Mutating a nanobody against the cat allergen Fel d 4

The starting design is a 117-residue nanobody that lies across several strands of Fel d 4, using all three CDRs and part of its framework. The structures and outcomes described here are all computed predictions, and none has been tested in the lab.

Target sequence: HEEENVVRSNIDISKISGEWYSILLASDVKEKIEENGSMRVFVEHIKALDNSSLSFVFHTKENGKCTEIFLVADKTKDGVYTVVYDGYNVFSIVETVYDEYILLHLLNFDKTRPFQLVEFYAREPDVSQKLKEKFVKYCQEHGIVNILDLTEVDRCLQARGSEVAQDSSVE

Starting nanobody: QLQLVESGGGLVQAGGSMRLSCAASGSIGDALAGWHRQAPGKQRELVAAIFVGSTFYDDSVKGRFTISRDNTKNTVYLQMNSLKVEDTAVYYCARHTSDDELFRAYWGQGTQVTVSS

The two are predicted to dock like this:
Amino acid sequence: HEEENVVRSNIDISKISGEWYSILLASDVKEKIEENGSMRVFVEHIKALDNSSLSFVFHTKENGKCTEIFLVADKTKDGVYTVVYDGYNVFSIVETVYDEYILLHLLNFDKTRPFQLVEFYAREPDVSQKLKEKFVKYCQEHGIVNILDLTEVDRCLQARGSEVAQDSSVE
Amino acid sequence: QLQLVESGGGLVQAGGSMRLSCAASGSIGDALAGWHRQAPGKQRELVAAIFVGSTFYDDSVKGRFTISRDNTKNTVYLQMNSLKVEDTAVYYCARHTSDDELFRAYWGQGTQVTVSS
């Protein structure tokens, strides 16, 4: 019974801490998630902080080199956070199965135009086709047509947990 | 369907103050709200936002503008102090109705703010 484990409210952020993989990424603004787009980022780690904030470690690929990004998102209410990154962002943890996946939906208030971002993280490097279809359905329900399967691209997995790799100028 | 009424715009001298209001037809609570502006020939840009207890200001207005809300009147305000000529623009209110509608914005018609030197 997969629906019995799905959490949509009263999120226990201590249970979402740890390692994650970016599986799917979607936006209503294609350029934000294409190569060199500011939102084409790959999660490594989430940590629940004592003040109820969440810290995120991502990687992004710049000029063939993986670069680390560290962000702290502040809680505003149950499952809803704000963070400054390429503008002001508000995101919701739409649903999670703590030991399997997180579905995030984000609104960016970009100076040029606001846009939506939907992210699917998993504890394993890939997920079932059924979960990918759930993501696609969610995106369709919100008018979001640009969808990427990140398992088909370089997600900087070799750079995870390596400070030496982050200091290298050539890969 | 949410309806928004923006007011408070007009002509003001540089260094002056003005307060914009954005009243909503229904109760919105602490949902995301913001003010954007669009100067002639430029793209619309976010000026300020408020969400629950969090506020954001563009660097160009930080320290001069204050966003606030009065939930008893379903109204969001933008207090603009120490106005400069470059603040001249049409100001648009953006409002959201709930967490489930966080990602859908309702826009006002815009109110002109003109700052003369």

Numbering is sequential along each chain rather than by an antibody scheme, and mutations are always in the binder. CDR2 rests on the target's Thr76, Val80, Tyr88 and Val90. Binder residues Leu32, Leu46, Ala49 and His96 gather around the target's Phe109, while Phe103 in CDR3 lies against the target's Leu107 and Gln116. Each trial starts from the best design so far, the incumbent, and is compared with it.

Trial 1 is F51Y+H96A. Phe51 in CDR2 touches the target's Thr76, Val80 and Val90, and His96 in CDR3 meets its Phe109. Predicted affinity is much higher, and this becomes the incumbent. The binder shifts: Tyr51 also reaches the target's Tyr88, Ala96 only grazes the surface, and binder residues His36 and Ser54 gain hydrogen bonds to the target's Asp110 backbone and Thr82, respectively. Removing the histidine may let the binder settle better, but neither mutation is tested alone.

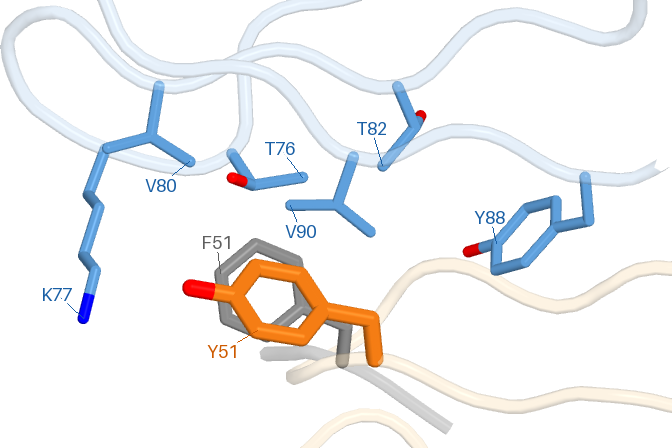
F51Y beside target Thr76, Val80, Tyr88 and Val90, with the old side chain gray, the new one orange and target residues blue. Dashes in these pictures mark polar contacts in a single prediction; some don't hold up in repeat predictions, and the text doesn't count them.

Trial 2 tries S98M+E101Y in CDR3, where Ser98 touches the target's Leu107 and Glu101 grazes its His142. The prediction is essentially unchanged, so the incumbent stays. Met98 spreads over target residues His105 to Leu107, and Tyr101 meets the target's Val94, Tyr138 and His142. Extra contact does not automatically make a better design.

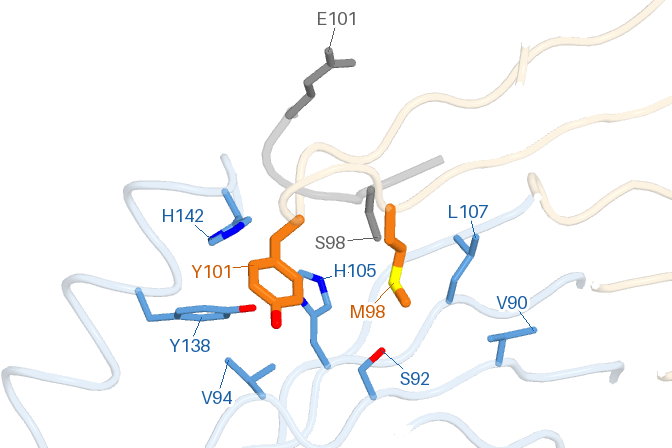
S98M and E101Y with target Val94, His105, Leu107, Tyr138 and His142.

Trial 3 is Y51M+T97I. Tyr51 covers the target's Thr76, Val80, Tyr88 and Val90, while Thr97 in CDR3 hardly reaches its Leu107. The pair comes out far behind in the prediction. The binder moves, Met51 lacks the contacts with both target valines, and Ile97 finds no lasting partner. An aromatic ring probably covers this patch better than a flexible chain.

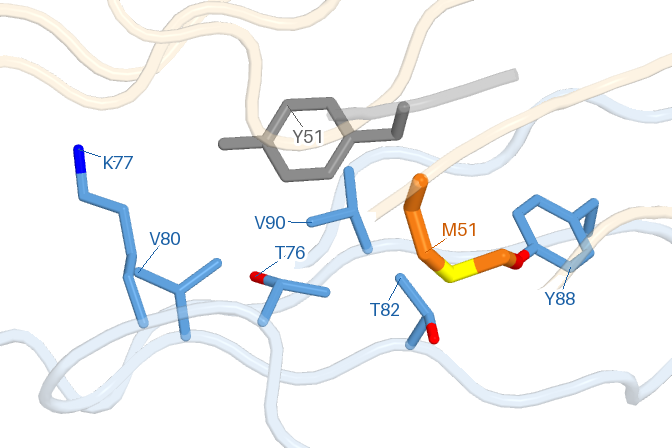
Y51M among target Thr76, Val80, Thr82, Tyr88 and Val90.

In trial 4, G34F+F103T replaces a CDR1 glycine that skims the target's Phe109, and the ring lying against its Leu107, Pro114, Phe115 and Gln116. This is expected to hurt. In a shifted pose, Phe34 has no stable contact and Thr103 loses the target's Pro114 and Phe115. Threonine may be too small to span that surface, though the bulk at position 34 could also matter.

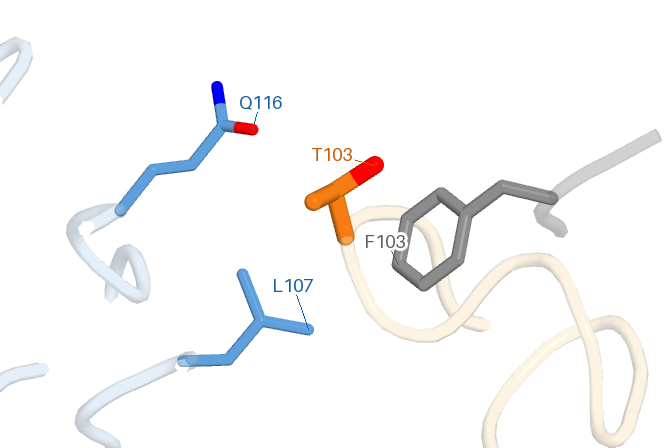
F103T near target Leu107 and Gln116, with the old binder laid onto the new pose.

Trial 5 makes L32I+A49W. Leu32 in CDR1 and Ala49 in CDR2 both touch the target's Tyr88 and Phe109, and the leucine also meets its Val90. Predicted affinity is much lower. The binder cannot be placed reliably, so there are no new contacts to read. A plausible cause is that tryptophan does not fit where a methyl group sat against two rings.

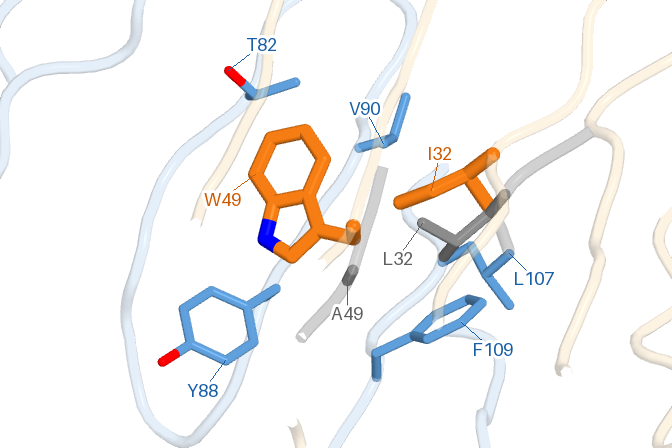
L32I and A49W with target Tyr88, Val90 and Phe109.

Trial 6, L32A+F56Y, changes the same leucine along with Phe56 in CDR2, which rests on the target's Val84 and Tyr88. It comes out about level in the prediction and is not kept. Ala32 retains only the target's Phe109, and Tyr56 keeps the old ring's partners. A new salt bridge from binder Asp30 to target Lys77 may help offset the lost packing.

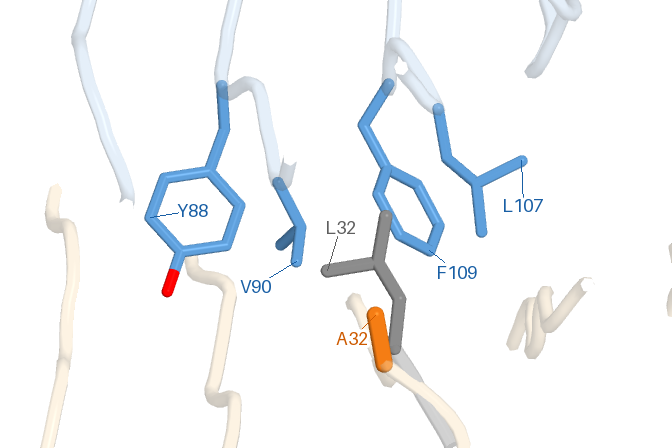
L32A facing target Tyr88, Val90, Leu107 and Phe109.

Trial 7 is A49W+S54N. Ala49 sits against the target's Tyr88 and Phe109, and Ser54 in CDR2 hydrogen bonds to its Thr82 and Tyr88. The pair is predicted to impair binding severely, and no dependable arrangement emerges. Both designs with Trp49 end this way, which suggests a lack of room there and leaves the effect of Asn54 unknown.

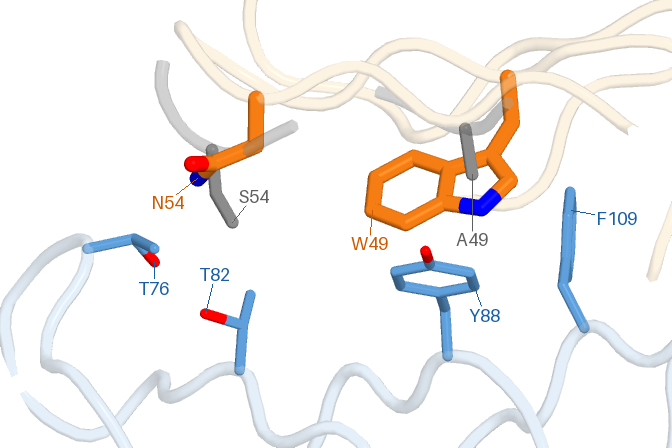
A49W and S54N with target Thr82, Tyr88 and Phe109.

Trial 8, A33Y+E101Q, alters Ala33 in CDR1, which brushes the target's Phe109, and Glu101, which brushes its His142. Predicted affinity is lower. Tyr33 remains marginal, while Gln101 touches the target's His142 and makes a backbone hydrogen bond to it. Binder His36 loses its bond to target Asp110, which may contribute, but the contacts at the mutated sites do not explain the result.

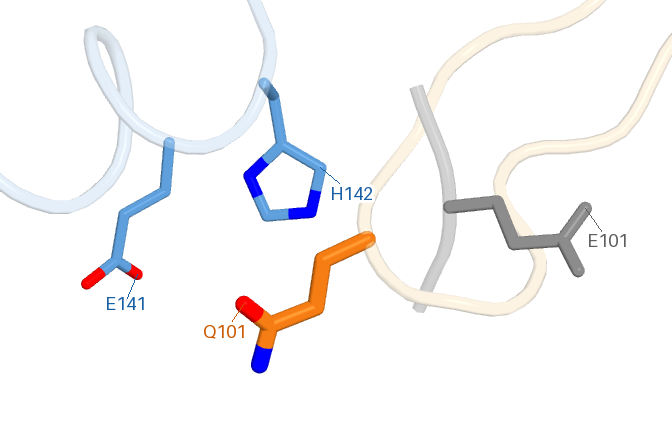
E101Q next to target Glu141 and His142.

Trial 9 tries S98Y+F103Q. Both old residues touch the target's Leu107, and Phe103 also covers its Pro114, Phe115 and Gln116. This is expected to hurt a great deal. Tyr98 lies along target residues His105 to Leu107 and hydrogen bonds to the target backbone, but Gln103 keeps only the target's Gln116. As in trial 4, losing the hydrophobic ring at position 103 is a likely cost.

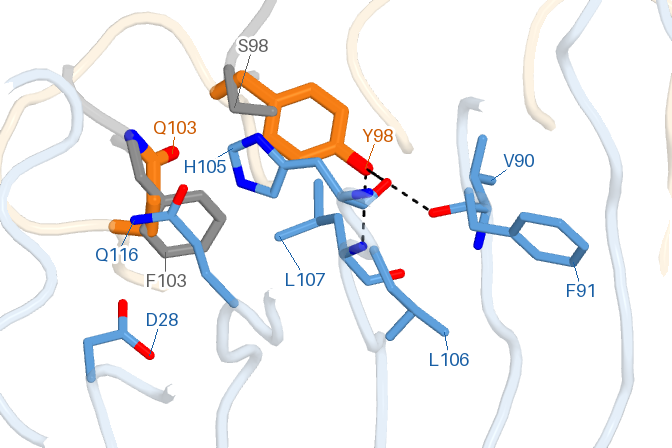
S98Y and F103Q with target Val90, His105, Leu107 and Gln116.

Trial 10 is S54V+R95W. Ser54 hydrogen bonds to the target's Thr82 and Tyr88, while Arg95 in CDR3 scarcely meets its Phe109. The design comes out behind in the prediction. Val54 keeps the backbone bond to target Tyr88 and touches target Thr76, but it has no hydroxyl for the side-chain bonds. That loss could explain the drop, although Trp95, with no persistent contact, might also disturb its loop.

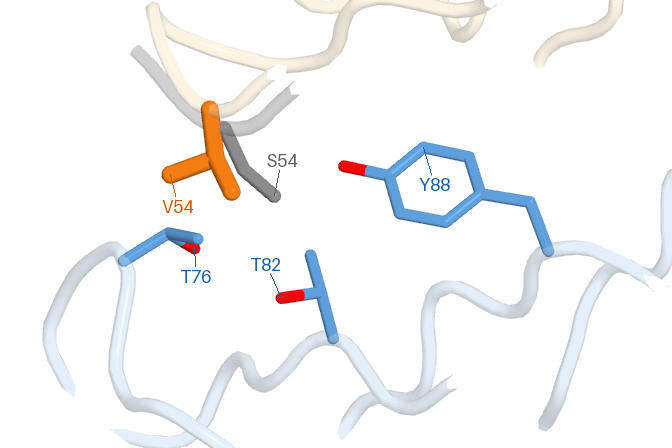
S54V beside target Thr76, Thr82 and Tyr88.

In trial 11, G34M+A94V changes two residues near the target's Phe109: Gly34 skims it and Ala94 in CDR3 rests against it. Predicted affinity is far lower, and the binder has no well-defined placement. Both mutations add volume, so crowding near that ring or within the nanobody is a reasonable guess.

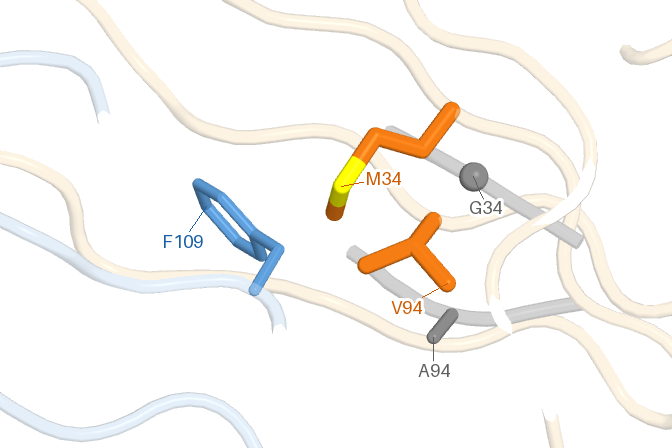
G34M and A94V around target Phe109.

Trial 12 makes L32I+F56Y. Leu32 touches the target's Tyr88, Val90 and Phe109, and Phe56 its Val84 and Tyr88. The pair is predicted to improve binding, and both mutations join the incumbent. Ile32 keeps the leucine's partners and adds the target's Leu107, Tyr56 has unchanged contacts, and binder Asp30 forms a salt bridge with target Lys77. This design differs from trial 6 only at position 32, so isoleucine is favored over alanine, probably because it fills the hydrophobic space. The result also points to Trp49 as the trouble in trial 5.

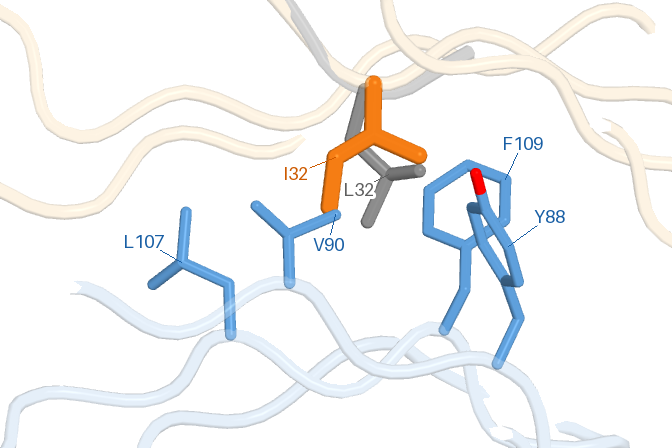
L32I facing target Tyr88, Val90, Leu107 and Phe109.

Trial 13 is A33M+Y56F, with Ala33 at the edge of the target's Phe109 and Tyr56 on its Val84 and Tyr88. Predicted affinity hardly moves, and the incumbent stays. Met33 is just as peripheral as alanine, and Phe56 keeps the same partners, suggesting that the ring at position 56 matters more than its hydroxyl.

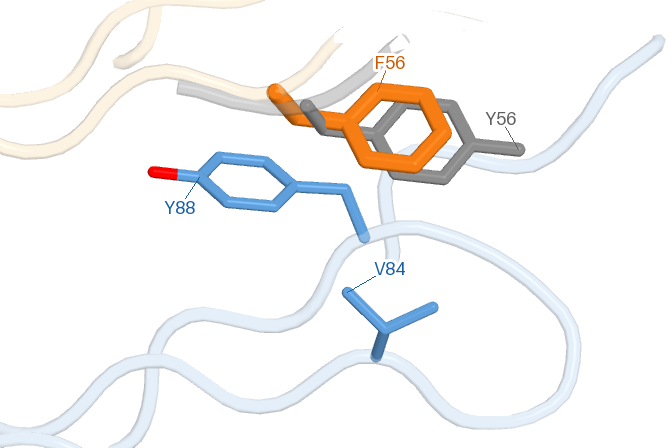
Y56F against target Val84 and Tyr88.

Trial 14 tries I32F+T97V. Ile32 sits among the target's Tyr88, Val90, Leu107 and Phe109, and Thr97 just reaches its Leu107. The design falls far behind in the prediction, with no trustworthy pose. Since valine is about the size of threonine, the likelier cause is a phenyl ring overfilling the space at position 32.

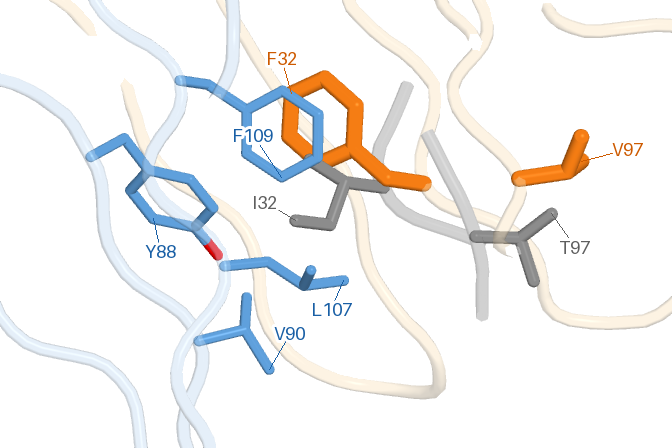
I32F and T97V with target Tyr88, Val90, Leu107 and Phe109.

Trial 15 is S98I+E101G. In the incumbent, Ser98 only brushes the target's His105 and Leu107, while Glu101 touches its His142 and lies near its negatively charged Glu141. This is expected to help, and both mutations are carried forward. Ile98 settles against the target's His105, Leu107 and His142, Gly101 makes little contact, and binder Leu102 now meets that same His142. Added packing and relief of charge repulsion may both contribute. Trials 2 and 8 also removed the charge without a gain, however, so that alone may not be enough.

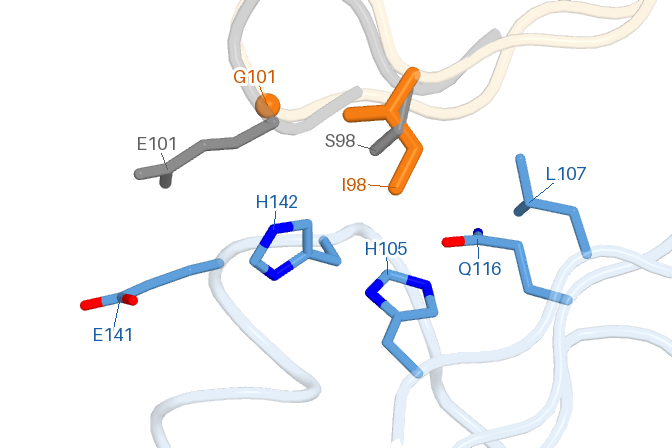
S98I and E101G with target His105, Leu107, Glu141 and His142.

Trial 16 makes I32A+A33M. Ile32 contacts the target's Tyr88, Val90, Leu107 and Phe109, and Ala33 grazes the last of these. Predicted affinity is lower. Ala32 holds only the target's Phe109, and Met33 stays marginal. Because A33M was part of a neutral pair in trial 13, the lost isoleucine packing is the more likely cause.

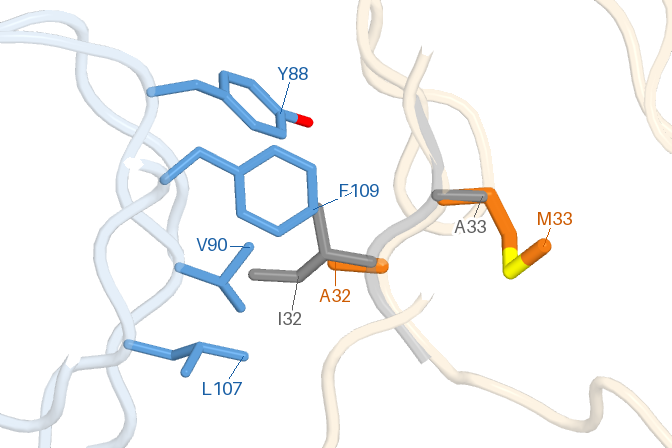
I32A and A33M near target Tyr88, Val90, Leu107 and Phe109.

Trial 17, I32L+F103Y, changes the same isoleucine and the ring on the target's Leu107, Pro114, Phe115 and Gln116. The pair is predicted to impair binding sharply. Leu32 keeps all of the isoleucine's partners, but Tyr103 loses the target's Pro114 and Phe115. The hydrogen bonds from binder His36 and Ser54 to target Asp110 and Thr82 also disappear. The added hydroxyl may push the ring out of place, though the leucine could share the cost.

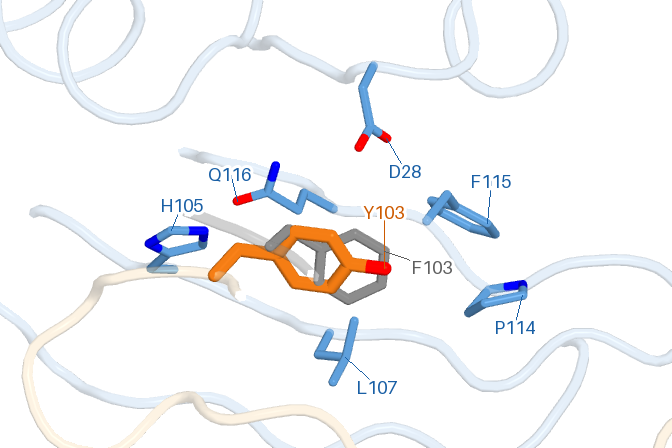
F103Y among target Leu107, Pro114, Phe115 and Gln116.

The best design overall is the one from trial 15, carrying L32I+F51Y+F56Y+H96A+S98I+E101G. It comes out far ahead of the start in the prediction, with a confidently modelled interface.

Final nanobody: QLQLVESGGGLVQAGGSMRLSCAASGSIGDAIAGWHRQAPGKQRELVAAIYVGSTYYDDSVKGRFTISRDNTKNTVYLQMNSLKVEDTAVYYCARATIDDGLFRAYWGQGTQVTVSS

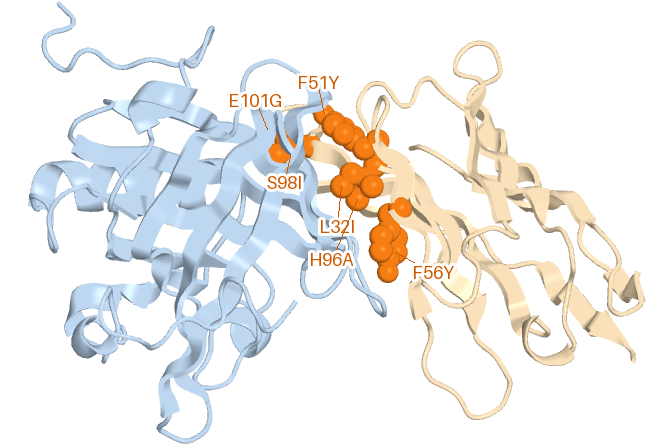
The whole final complex, with the target pale blue, the binder pale orange and side chains that differ from the start as orange spheres.

The predictions favor a binder that fits closely over the target's hydrophobic Tyr88, Val90, Leu107 and Phe109. On the binder, that means isoleucine at 32, aromatic rings at 51 and 56, and small residues at 34, 49, 94 and 96 around the target's Phe109. Binder Phe103 covers the target's Pro114 and Phe115, and every design that replaces it does worse, even with tyrosine. Isoleucine at 98 with glycine at 101 suits the edge near the target's Glu141 and His142. Polar support comes from binder Ser54 bonding to target Thr82 and Tyr88, binder His36 to the target's Asp110 backbone, and binder Asp30 to target Lys77.

The predictions argue against added bulk at binder positions 34, 49 and 94, alanine or phenylalanine in place of Ile32, and loss of the ring at 51 or the hydroxyl at 54. Since the mutations came in pairs, most of these preferences are inferences, firmest where several trials agree, as at positions 32, 49 and 103.